# Fitting a helical minibinder to the loops of TsaE

The surface this binder covered was made mostly of loops. It belongs to an alphaproteobacterial TsaE, a tRNA threonylcarbamoyladenosine biosynthesis protein, and it mixes exposed charges with aromatic and aliphatic side chains.

Target sequence: MTGTTLACTLYSPAQTCDVARALAPRLGAGDVILVSGDVGAGKTHFARCLIQARLIAPEDVPSPTYTLVQTYPVPDGEVWHADLYRVTGPSEIIELGLTDAFDAAICLVEWPDRLGDLAPENALWLDLAMTDRPEMRRMTLRWRDPRWASRLEGLCDG

Starting binder, 91 residues: LSDRELERIYEALIEATWARADEIQERQLEVYERAQERIAELRREGASEEAIEEVMREMERRVGILKREQAEAFSQLAVYKFLLRRVRRRQ

The binder laid two helices across three main patches of the target: D38 and V39, the loop around Y85 and R86, and the stretch from M130 to P134. All structures and binding outcomes here were computed, not measured. Each step was built on, and compared with, the best design so far, called the reference.

Step 1. Binding was examined for the Q25->Y and M56->E variant, and the prediction was a large loss relative to the starting design. The binder's Q25 had rested against target V39 and Y85, and its M56 against T131 and D132. The variant could not be placed reliably. A bulky ring at 25 or an acid beside D132 could have been responsible.

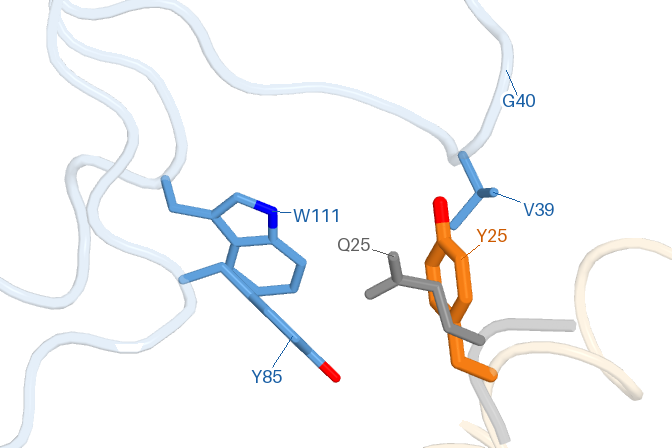
Q25->Y laid onto the earlier pose near target V39, Y85 and W111, with the old side chain gray, the new one orange and target residues blue. Dashes in these pictures mark polar contacts in a single prediction; the description keeps to bonds found in a majority of the models.

Step 2. With I52->V introduced, predicted binding stayed about the same. Both side chains only grazed target D132, so removing a methyl group changed little locally. Elsewhere, the binder's D22 lost a backbone hydrogen bond to Y85. The reference was unchanged.

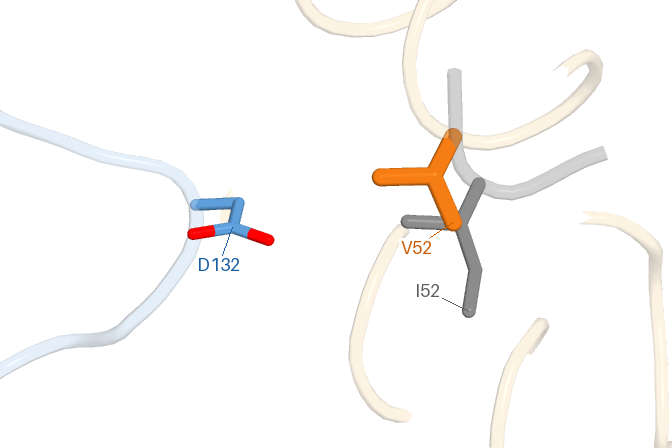
I52->V beside target D132.

Step 3. Carrying D22->L and Q36->T, the binder was predicted to bind far worse than the reference. Its D22 had hydrogen-bonded to target Y85 and formed a salt bridge with R86, while its Q36 had reached the backbone of T131. No dependable pose emerged. Leucine cannot supply the charge and threonine has less reach, so either substitution could explain the loss.

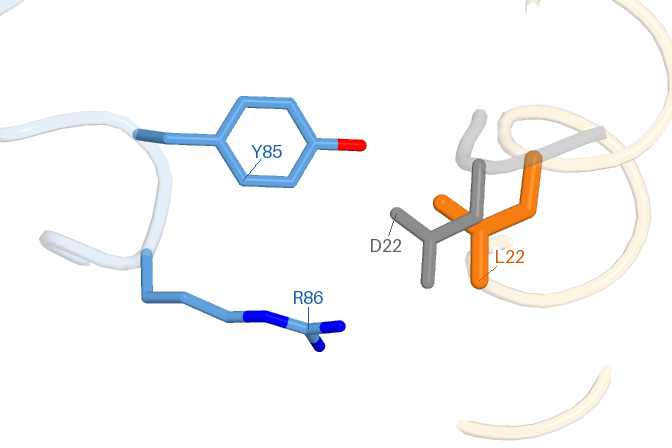
D22->L overlaid on the earlier pose, with target Y85 and R86.

Step 4. For K67->L alone, the computed result was a large loss. The binder's lysine had formed a salt bridge with target D38, and with leucine there the complex became uncertain. This suggests that the acid needed a charged or polar partner at this spot.

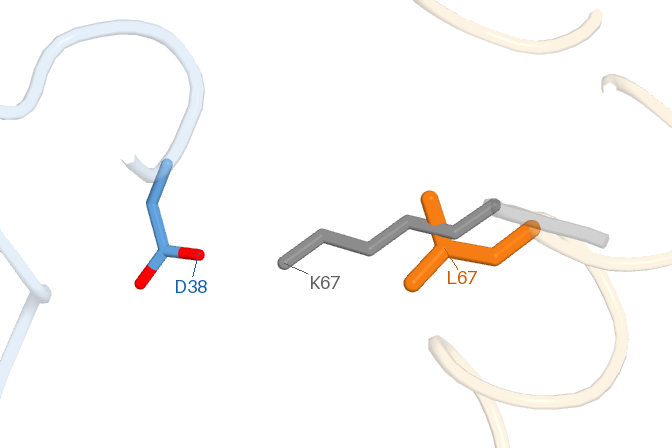
K67->L laid onto the earlier pose beside target D38.

Step 5. When W18->D and K67->Y went in together, predicted binding weakened sharply. The binder's W18 had lain against target Y85 and R86, and no convincing placement was found for the variant. Removing K67 had already been costly by itself, so this step said little about aspartate at 18.

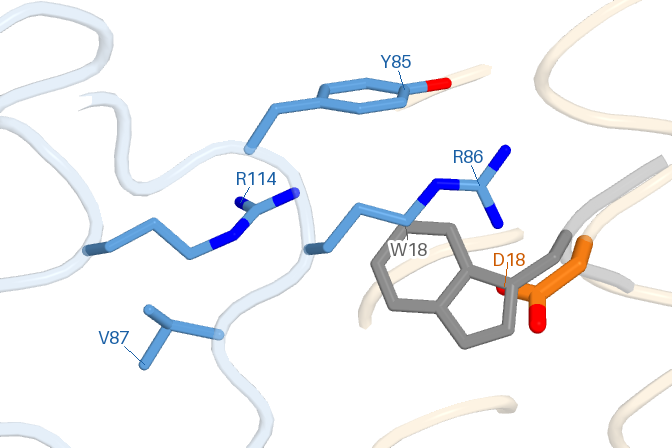
W18->D superimposed on the earlier pose among target Y85, R86, V87 and R114.

Step 6. With W18->F, the binder was predicted to bind far better, and this became the reference. Phenylalanine kept the contact with target R86 but gave up Y85. The binder's F74 gained R86 and left W111, while Q28 eased away from V39 and D22 lost its backbone bond to Y85. An aromatic ring suits arginine's flat, charged end, and the smaller ring may have let both phenylalanines settle around it, though the contacts hardly explain so large a gain.

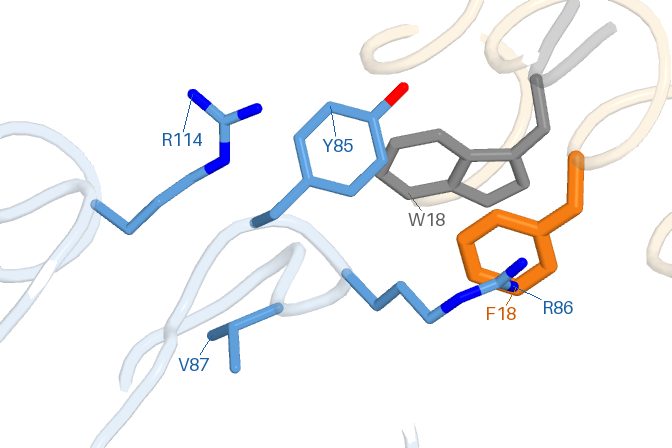
W18->F among target Y85, R86, V87 and R114.

Step 7. The variant with Q25->D, F74->H and A78->S showed a large predicted loss. In the reference, Q25 had touched target V39 and hydrogen-bonded to Y85, F74 had leaned on Y85 and R86, and A78 had only brushed T88. The new complex was unresolved. Making this face more polar may have spoiled its packing, but no substitution could be singled out.

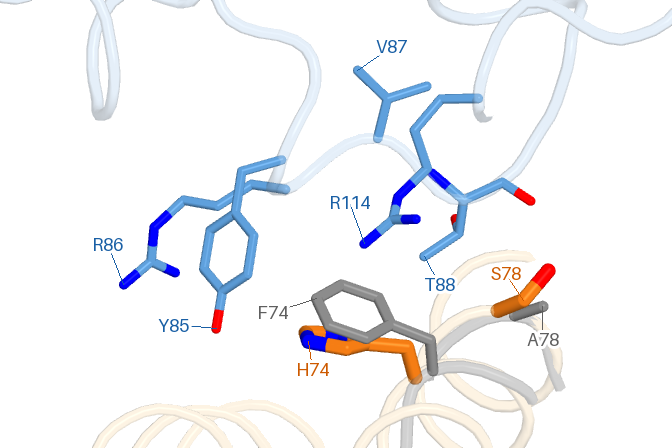
F74->H and A78->S laid onto the earlier pose near target Y85, R86, T88 and R114.

Step 8. Introducing A21->Q, Y32->L and L77->V weakened modelled binding greatly. Locally, little looked amiss: binder position 21 kept its backbone bond to target Y85, L32 still met M130, and V77 sat closer against T88. However, the pose shifted, pulling the binder's Q36 and M56 off T131 and its F74 off Y85. Those more distant losses probably mattered most.

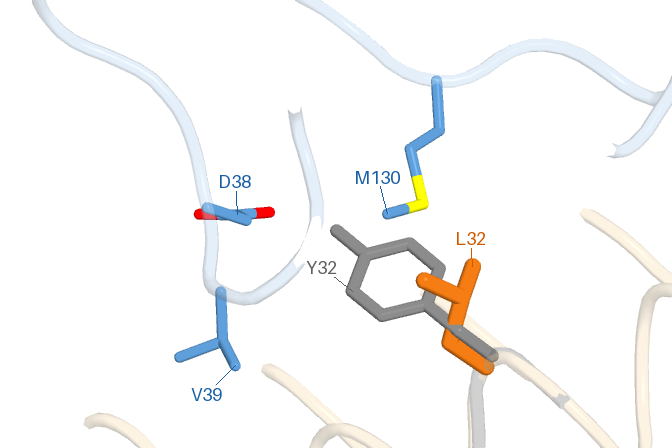
Y32->L with target D38, V39 and M130.

Step 9. Carrying Q28->F and R43->Y, the binder was expected to bind far worse. Its Q28 had only skimmed target V39, but its R43 had held D132 by a salt bridge and a backbone hydrogen bond, despite lying against the like-charged R133. No trustworthy pose remained. Losing that charge pair was a plausible cause, although the new ring at 28 may have contributed.

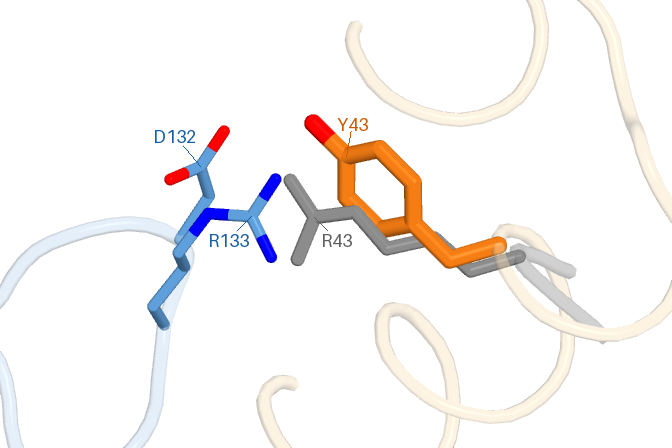
R43->Y overlaid on the earlier pose beside target D132 and R133.

Step 10. For L13->A with Q25->H, the prediction was a loss relative to the reference. Binder position 13 had no lasting target contact in either form. Histidine at 25 kept V39 and Y85 and added W111, but lost glutamine's hydrogen bond to Y85. The binder's L77 also gained T88. The extra packing may not have repaid the missing bond, or alanine at 13 may have affected the binder's own fold.

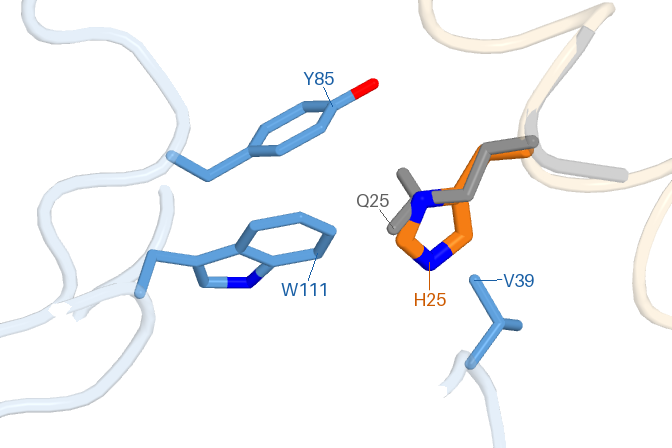
Q25->H among target V39, Y85 and W111.

Step 11. With Q25->W, Q36->I and F74->A introduced, predicted binding fell steeply. The binder could no longer be positioned with confidence. These substitutions put a large ring between target V39 and Y85, removed the amide that bonded to T131, and stripped away the ring facing Y85 and R86. Any of them might have sufficed.

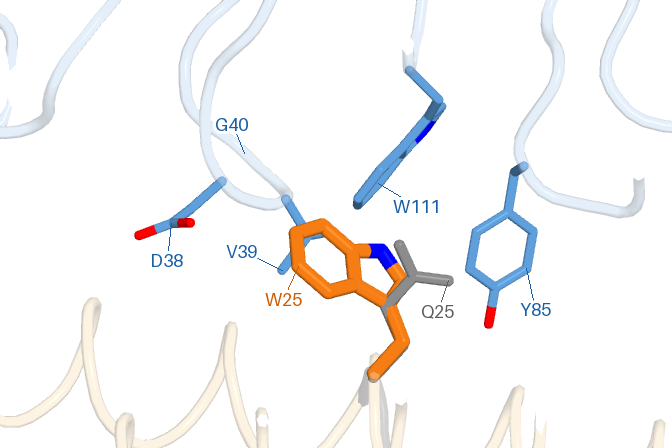
Q25->W laid onto the earlier pose near target D38, V39, Y85 and W111.

Step 12. Bearing Y32->N, R43->N and F74->D, the binder was computed to bind far worse. The original side chains had engaged target M130, D132 and the Y85 and R86 pair, respectively, and the variant had no credible pose. Short polar residues probably could not replace the rings' surface or the arginine's reach and charge.

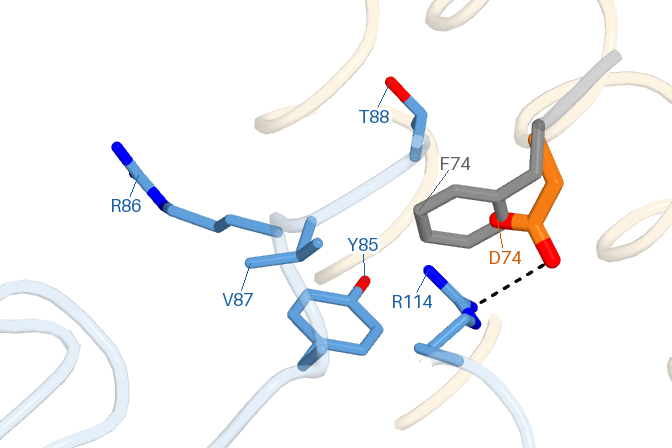
F74->D with target Y85, R86, T88 and R114.

Step 13. The predicted result for F18->L and R43->M was a large loss. Leucine still touched target R86 and methionine still touched R133, but the salt bridge and hydrogen bond to D132 disappeared. The binder's Q36 also lost its bond to T131, while L77 gained T88. As in the other R43 variants, the missing charge was a likely culprit, though losing the ring at 18 could also have hurt.

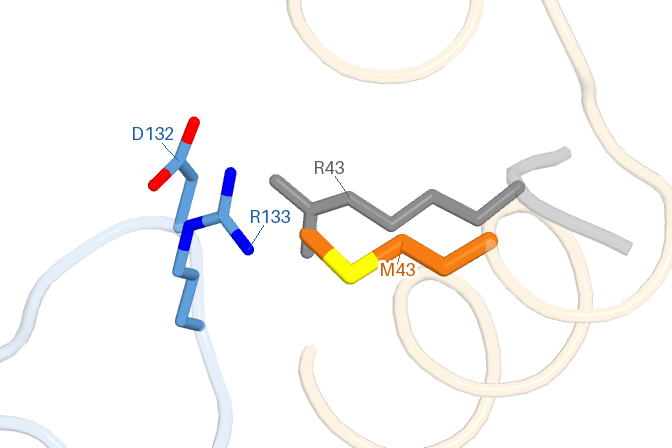
R43->M beside target D132 and R133.

Step 14. When I52->V and V63->N were introduced, predicted binding improved, giving a new reference. The binder's V63 had scarcely reached target D38, whereas asparagine hydrogen-bonded to it. V52 now rested on D132, L77 gained T88, and R43 drew away from R133. Since I52->V alone had been neutral in step 2, the new bond was the likelier source of the gain, although that earlier test used a different reference.

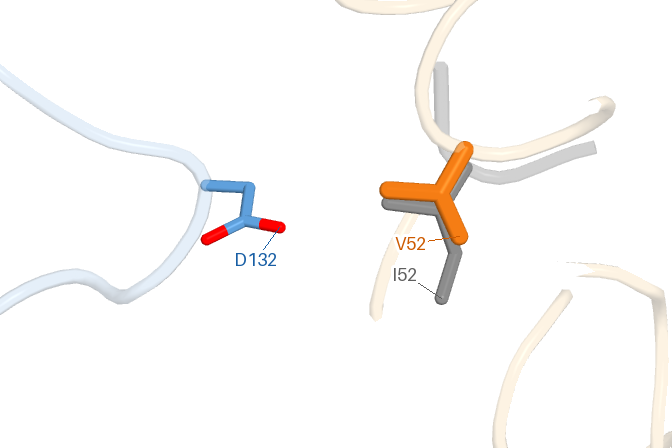
I52->V next to target D132.

Step 15. Carrying Y32->W, E33->Q and I39->A, the binder was predicted to bind better, and all three were kept. Tryptophan retained target M130, added T131 and hydrogen-bonded to D38, as its ring NH allows. Position 33 stayed clear of the target, and A39 largely withdrew from D132, which the binder's Q36 now touched. R43 regained R133 but lost its backbone bond to D132, and M56 left T131. Tryptophan offered the most visible explanation, but its effect was not isolated.

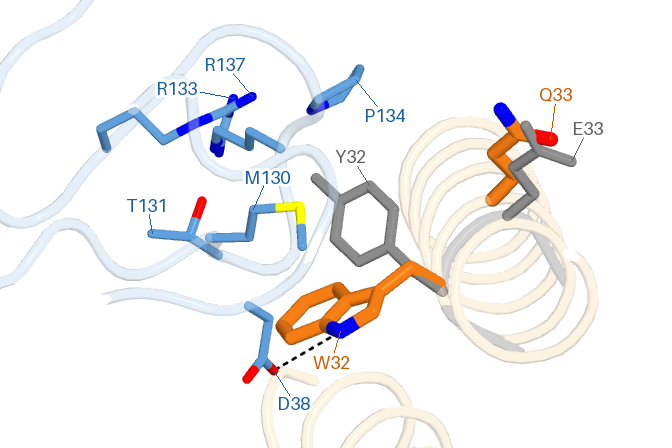
Y32->W and E33->Q near target D38, M130, T131, R133 and P134.

The design from step 15 was the best overall, with a confidently modelled interface and far better predicted binding than the start. It carried W18->F, Y32->W, E33->Q, I39->A, I52->V and V63->N.

Final binder: LSDRELERIYEALIEATFARADEIQERQLEVWQRAQERAAELRREGASEEAVEEVMREMERRNGILKREQAEAFSQLAVYKFLLRRVRRRQ

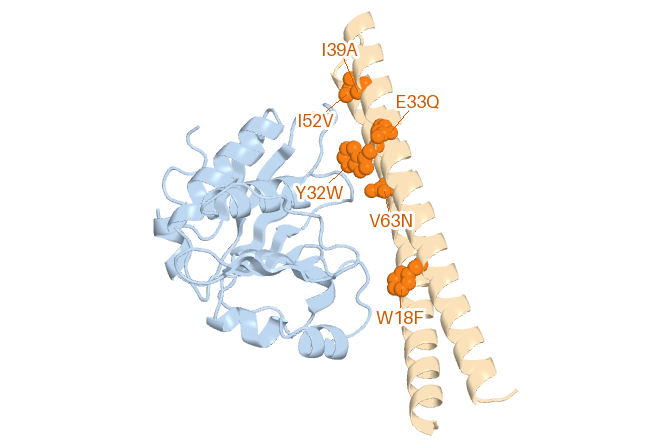
The final complex, with the target pale blue, the binder pale orange and side chains that differ from the start as orange spheres.

Around target Y85 and R86, the predictions favored phenylalanine at binder positions 18 and 74, an acid at 22 to pair with R86, and glutamine at 25 against V39 and Y85. In the final model, the binder's Q70 also bonded to Y85, and its K81 reached T88 and E92, though neither was varied.

At target D38, they favored a positive charge and hydrogen-bond donors: K67, N63 and W32. Along M130 to P134, they favored that same large ring at 32, Q36 for the backbone of T131, and R43 for D132, with V52 and M56 packed alongside.

The predictions argued against trading these charged and polar partners for nonpolar side chains, placing rings or an acid at 25, and replacing F74 with a small or polar residue. Most of those warnings came from combined substitutions. The clearest single-position lessons were to prefer phenylalanine to tryptophan at 18 and to keep the lysine at 67.